The target is a bacterial cation transport regulator, or possibly one domain of it. Its binding site is mostly helical, with a tryptophan and several small nonpolar residues lying between an acidic patch and a group of basic side chains.

Target sequence: MPYASISELPDAVRDHVPKHAQEIYKEAFNSAWNEYADKDARRGDESREEAAHKVAWAAVKKQYRKGADGDWHAQSPSRKVRTAGRAP

Starting binder: SSSSSSSSDDLKYFIKIMEKVAKMIKEEIDEIASGGSSSSDGSRDIIRFLEDVLEDAQDFIKDLKKKL

Predicted complex (target, then binder):
Amino acid sequence: MPYASISELPDAVRDHVPKHAQEIYKEAFNSAWNEYADKDARRGDESREEAAHKVAWAAVKKQYRKGADGDWHAQSPSRKVRTAGRAP
Amino acid sequence: SSSSSSSSDDLKYFIKIMEKVAKMIKEEIDEIASGGSSSSDGSRDIIRFLEDVLEDAQDFIKDLKKKL
């Protein structure tokens, strides 16, 4: 079943990742859940719930990585060219 | 009767889901690796990503099983 808010996520998930990653998890889960509503979208023995959890985990990992400090960091594409304009 | 919350049963259920998720990721890695596609750079990047997802899922399962 889709989640209306991150407070409805399994406690195990909420304890594992920070709130901003939980938002990604919830959105990806709901999207996959709706996609798999059509049984033509799935093959094999996987359930709708299992497939949706797989997609949610992959989405989190695409956007966040766990740092050595144990915190999750967004993957930001903002590469600042520090030498631009005032290079020695 | 005593139909109160049994948190151990809920945790066991979620662990089974996560074990299946990890299995599905492993099978996807194997399919890409054995497919013999000519796109070796693309395939390696996908495999590395999936291996990272798999590692995180396996660590998560390990931590959950300690709570049982």

The binder is a 68-residue minibinder that meets the site with two helices. All structures and effects described here come from computation rather than measurement, so real binding may differ. Each step mutates the template, meaning the best design so far.

## Step 1: Phe14 and Phe49

With valine in place of Phe14 and tyrosine in place of Phe49, the binder is predicted to hold about as tightly as the template. In helix 1, Val14 loses the target's Val13. In helix 2, Tyr49 adds a hydrogen bond to the target's Ala58 backbone. The effects may cancel, and neither mutation is kept.

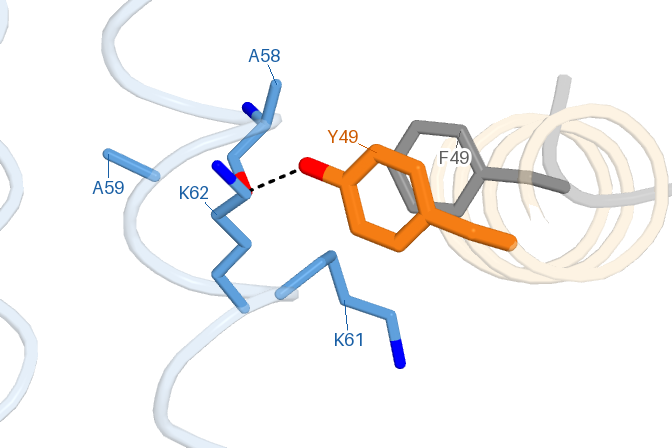
Tyrosine (orange) in place of Phe49 (gray), with target residues Ala58, Lys61 and Lys62 (blue). The close-ups each come from a single predicted structure, whose polar contacts are dashed; the text follows the consensus of the predictions, so the two can differ.

## Step 2: Ile17

When glutamate is modeled in place of Ile17, the complex is destabilized. Isoleucine rests against the target's Glu49, Glu50 and His53. Its replacement loses His53 and brings negative charge close to both glutamates, which probably repel it. Ile17 stays.

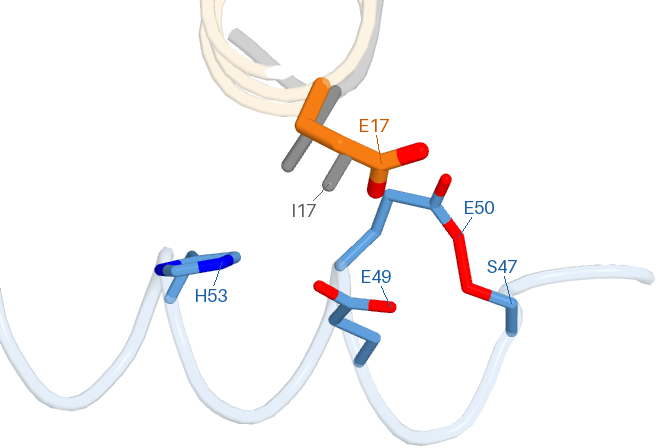
Glutamate in place of Ile17, with target Glu49, Glu50 and His53.

## Step 3: Val53

Alanine in place of Val53 is expected to raise affinity. This helix 2 position gives up the target's Ala58 but gains a backbone hydrogen bond to Trp57. Nearby, the binder's Ala57 and Asp56 reach the target's Trp57 and Lys66, respectively, suggesting that a smaller side chain lets the helix settle closer. Ala53 enters the template.

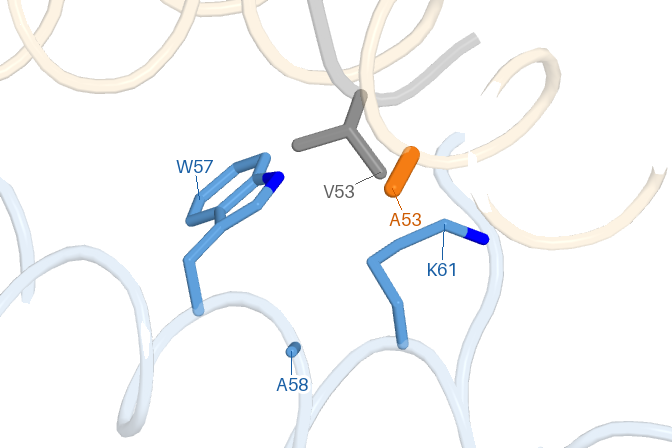
Alanine in place of Val53, with target Trp57, Ala58 and Lys61.

## Step 4: Asp9, Lys20 and Glu27

A variant with alanine in place of Asp9 and arginine in place of both Lys20 and Glu27 is predicted to match the template. Arg20 preserves the salt bridge to the target's Glu50, while position 9 makes no steady contact. Arg27 pairs with the target's Asp45 but approaches its Arg43, perhaps offsetting attraction with repulsion. Nothing carries forward.

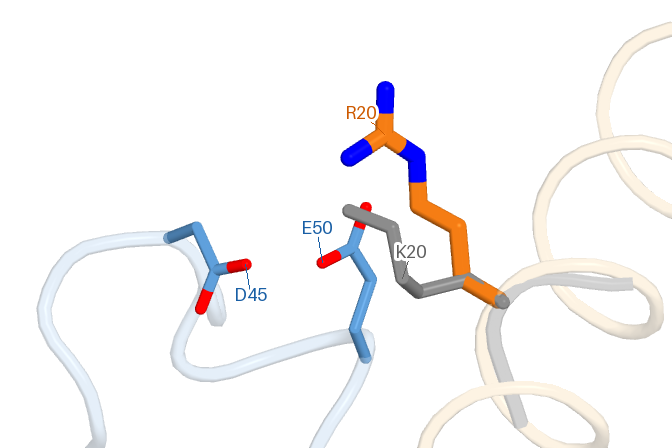
Arginine in place of Lys20, with target Asp45 and Glu50.

## Step 5: Lys23 and Glu27

Modeling glutamate in place of Lys23 and arginine in place of Glu27 leaves the complex about as stable. Lys23 only grazes the target's Asp45, which now forms a salt bridge with Arg27. Meanwhile, the binder's Lys20 loses its bridge to target Glu50, possibly an even trade. The template stands.

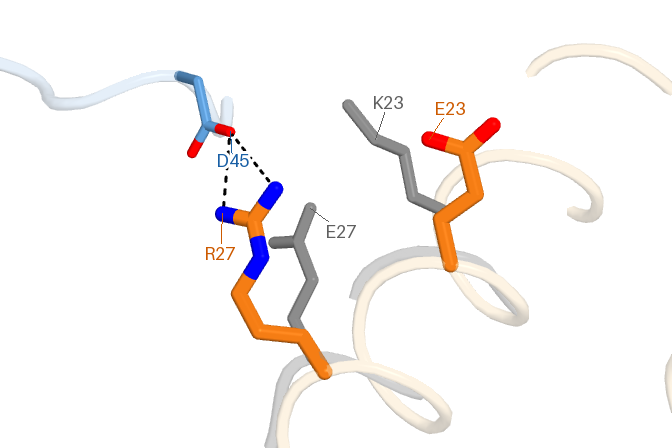
Arginine in place of Glu27 and glutamate in place of Lys23, with target Asp45.

## Step 6: Met24, Glu31 and Ala57

Isoleucine in place of Met24, asparagine in place of Glu31 and methionine in place of Ala57 are expected to leave affinity intact. The shorter Ile24 keeps the target's Glu46 but loses Glu50 and Lys54. Met57 still touches target Trp57, and position 31 has no lasting contact. Repacking along helix 1 may compensate, and none of the three is adopted.

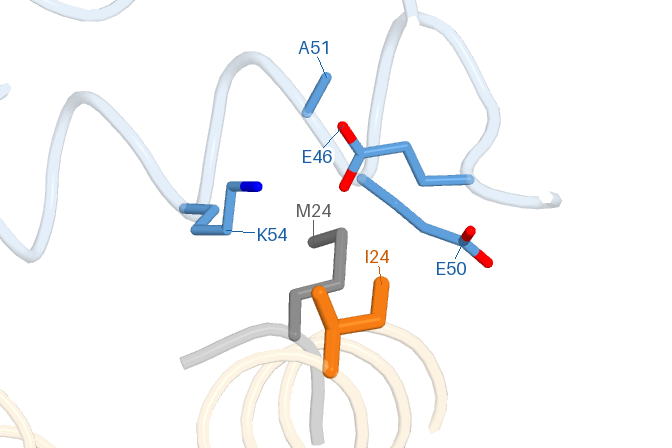
Isoleucine in place of Met24, with target Glu46, Glu50 and Lys54.

## Step 7: Ser3, Glu27 and Ile46

With leucine in place of Ser3 and arginine in place of both Glu27 and Ile46, the binder is predicted to bind more tightly. Arg27 again bridges to the target's Asp45 and now lies against Arg43 despite their like charges. The binder's Asp56 also meets target Trp72.

Positions 3 and 46 have no steady target partner, and earlier variants with Arg27 brought no gain, so no single mutation can take the credit. All three join the template.

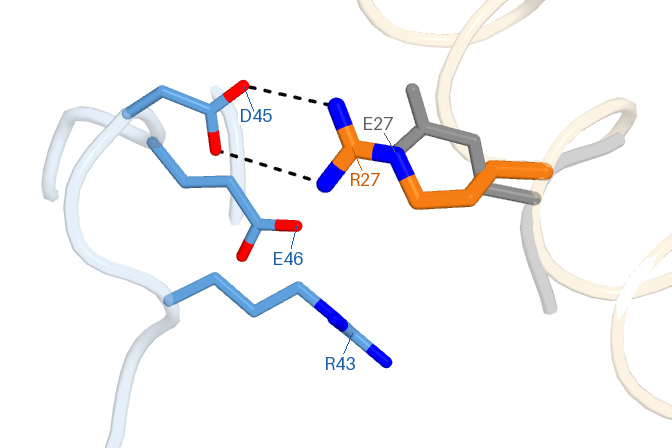
Arginine in place of Glu27, with target Arg43, Asp45 and Glu46.

## Step 8: Gly42 and Ala53

When serine is modeled in place of Gly42 and valine in place of Ala53, the complex loses stability. The backbone hydrogen bond to target Trp57 disappears, as does a salt bridge from binder Asp59 to target Lys66. Position 42 is off the interface, and the result mirrors step 3, making valine the likely cause. Both are dropped.

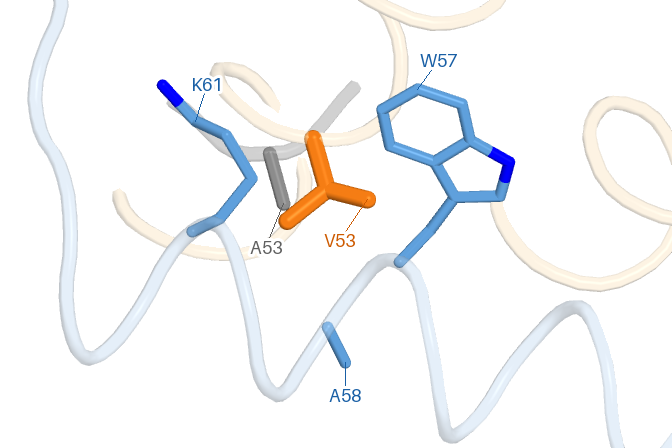
Valine in place of Ala53, with target Trp57, Ala58 and Lys61.

## Step 9: Ser39 and Ala57

Glycine in place of Ser39 and leucine in place of Ala57 are expected to make little difference to affinity. Loop position 39 does not engage the target. Leu57 touches the target's Trp57 as alanine does, while the binder's Met18 shifts from that tryptophan to His53. Extra bulk seems tolerated here, but the template is unchanged.

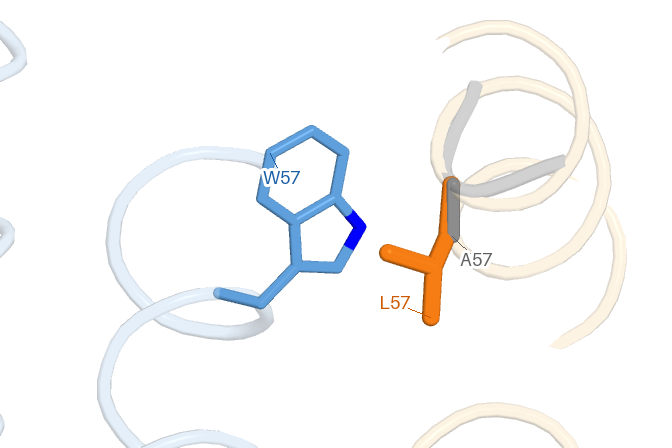
Leucine in place of Ala57, with target Trp57.

## Step 10: Ser7 and Glu28

The variant with glutamate in place of Ser7 and aspartate in place of Glu28 is predicted to bind more tightly than the template. The shorter Asp28 retains the salt bridge to the target's Lys54, and position 7 has no stable contact before or after. The contacts do not explain the gain. Both mutations carry forward.

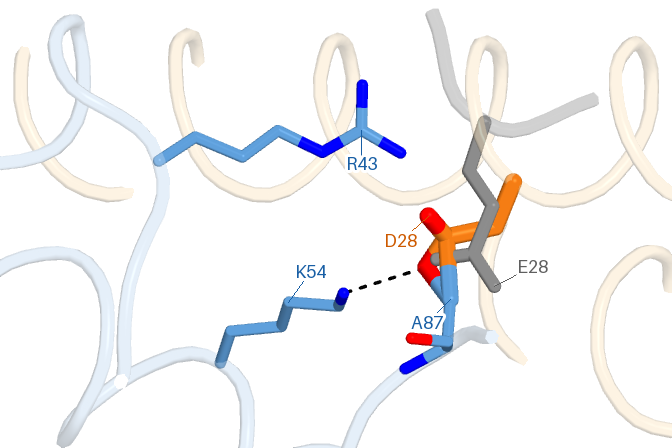
Aspartate in place of Glu28, with target Arg43 and Lys54.

## Step 11: Leu11 and Ala53

With phenylalanine in place of Leu11 and proline in place of Ala53, the modeled complex is destabilized. Phe11 gains packing against the target's Asp11, Ala12 and Asp15, though binder Asp10 now sits near the like charge of Asp11. Pro53 keeps alanine's contacts, but the binder's Phe49 loses target Ala58 and Lys61, perhaps because proline distorts helix 2. Neither is kept.

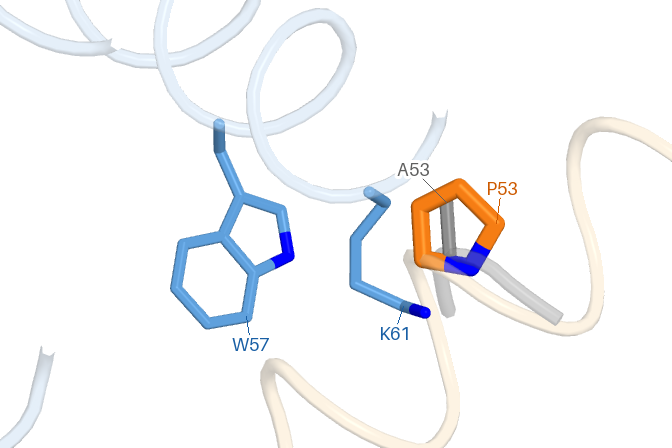
Proline in place of Ala53, with target Trp57 and Lys61.

## Step 12: Tyr13, Phe14 and Lys20

Aspartate in place of Tyr13, valine in place of Phe14 and histidine in place of Lys20 are expected to lower affinity sharply. Asp13 loses tyrosine's hydrogen bond and packing with target Glu49, and Val14 no longer reaches target His53. His20 trades the salt bridge with target Glu50 for a hydrogen bond. These losses along helix 1 probably add up, and the set is discarded.

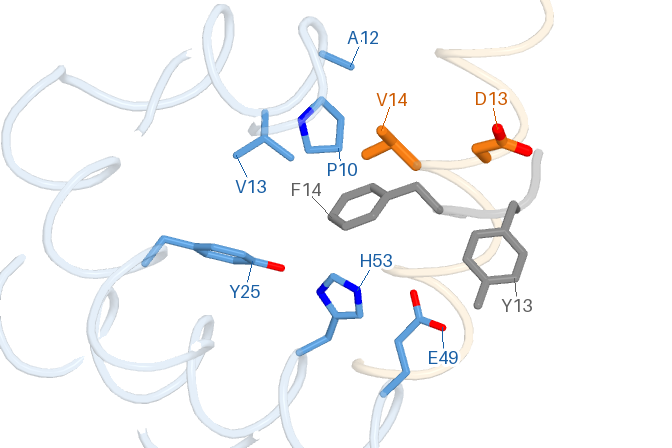
Valine in place of Phe14 and aspartate in place of Tyr13, with target Pro10, Ala12, Val13, Glu49 and His53.

## Step 13: Ile17 and Gly42

With valine in place of Ile17 and glutamine in place of Gly42, predicted binding is about as tight as before. Val17 loses the target's Glu49 but keeps His53, and position 42 remains uninvolved. Compared with step 2, this suggests that position 17 accepts a smaller nonpolar group more readily than an acid. The template stays.

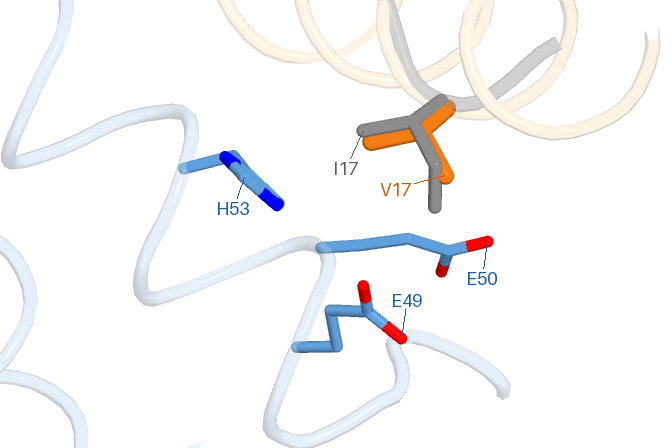
Valine in place of Ile17, with target Glu49, Glu50 and His53.

## Step 14: Lys20

When tyrosine is modeled in place of Lys20, the complex is less stable. Tyrosine hydrogen bonds to the target's Glu46 but gives up lysine's salt bridge to Glu50 and its hydrogen bond to the Asp45 backbone. The binder's Arg27 also loses its bridge to Asp45. This acidic patch appears to prefer a positive partner, and Lys20 remains.

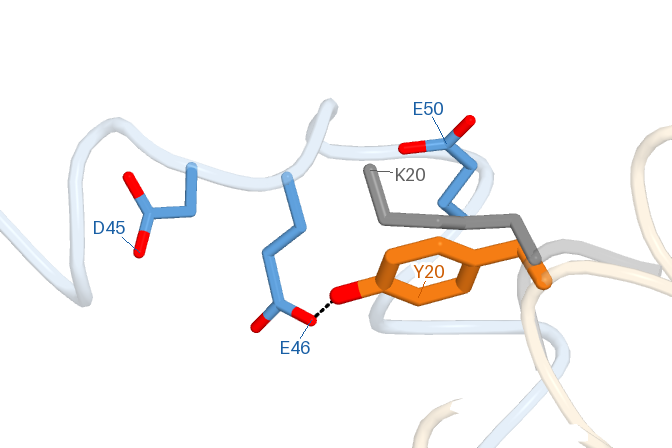
Tyrosine in place of Lys20, with target Asp45, Glu46 and Glu50.

## Step 15: Tyr13 and Ala53

Glutamate in place of Tyr13 and leucine in place of Ala53 are expected to reduce affinity. Glu13 loses contact with the target's Glu49, a fellow acid. Leu53 adds packing against target Trp57 and Ala58 but loses the backbone hydrogen bond, and binder Asp56 loses its own bond to target Lys66. Either mutation could be responsible, and neither is retained.

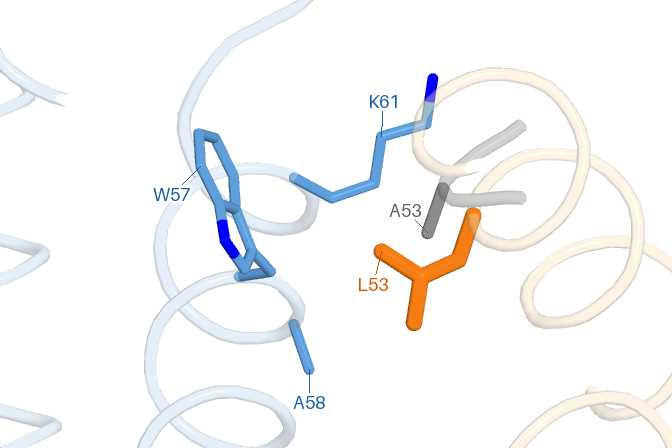
Leucine in place of Ala53, with target Trp57, Ala58 and Lys61.

## Step 16: Tyr13, Met24 and Ile25

A variant with histidine in place of Tyr13, tryptophan in place of Met24 and aspartate in place of Ile25 is predicted to bind less tightly. His13 keeps the hydrogen bond to target Glu49 but not the packing, while Trp24 retains methionine's partners. Asp25 loses a light touch on the target's Lys54 and Trp57 and may unsettle the binder's core. The causes cannot be separated, and all three are dropped.

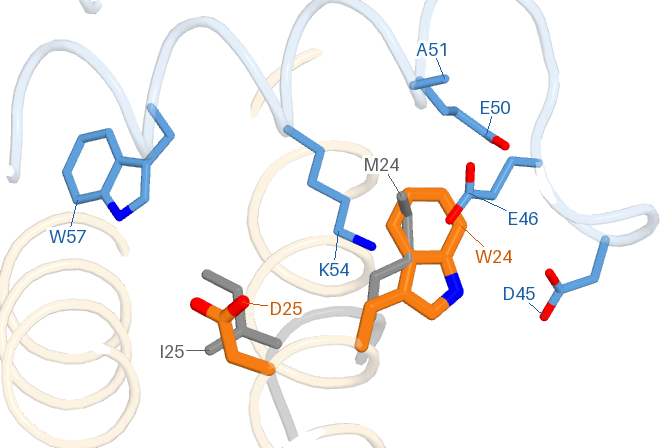
Tryptophan in place of Met24 and aspartate in place of Ile25, with target Glu46, Glu50, Lys54 and Trp57.

## What this target wants

The best design is the template from step 10, which is predicted to bind far better than the start. It carries Leu3, Glu7, Arg27, Asp28, Arg46 and Ala53.

Final binder: SSLSSSESDDLKYFIKIMEKVAKMIKRDIDEIASGGSSSSDGSRDRIRFLEDALEDAQDFIKDLKKKL

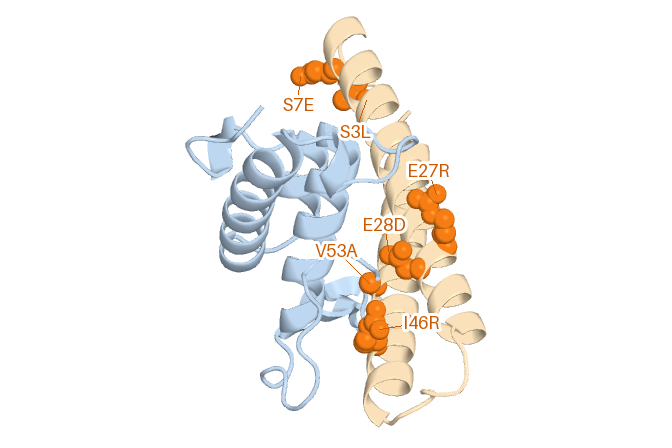
The final complex, with the target pale blue, the binder pale orange and side chains that differ from the start as orange spheres.

On helix 1, the predictions favor tyrosine at 13 against the target's Glu49, a nonpolar residue at 17 against its His53, and lysine or arginine at 20 beside its Glu50. The binder's Phe14, Met18, Val21 and Met24 supply further packing. Arg27 pairs with target Asp45 and Glu46, and Asp28 with target Lys54, though neither mutation is tested alone.

On helix 2, they favor a small, helix-friendly alanine at 53, next to the target's Trp57 and Lys61. The binder's Phe49 and Phe60 provide aromatic packing on either side, while its aspartates at 52, 56, 59 and 63 meet the target's Lys61, Arg65 and Lys66.

The predictions argue against an acid at binder position 17, losing the positive charge at 20, and valine at 53. Less certainly, since the evidence comes from combined mutations, they also disfavor replacing Tyr13, an acid at 25, and leucine or proline at 53.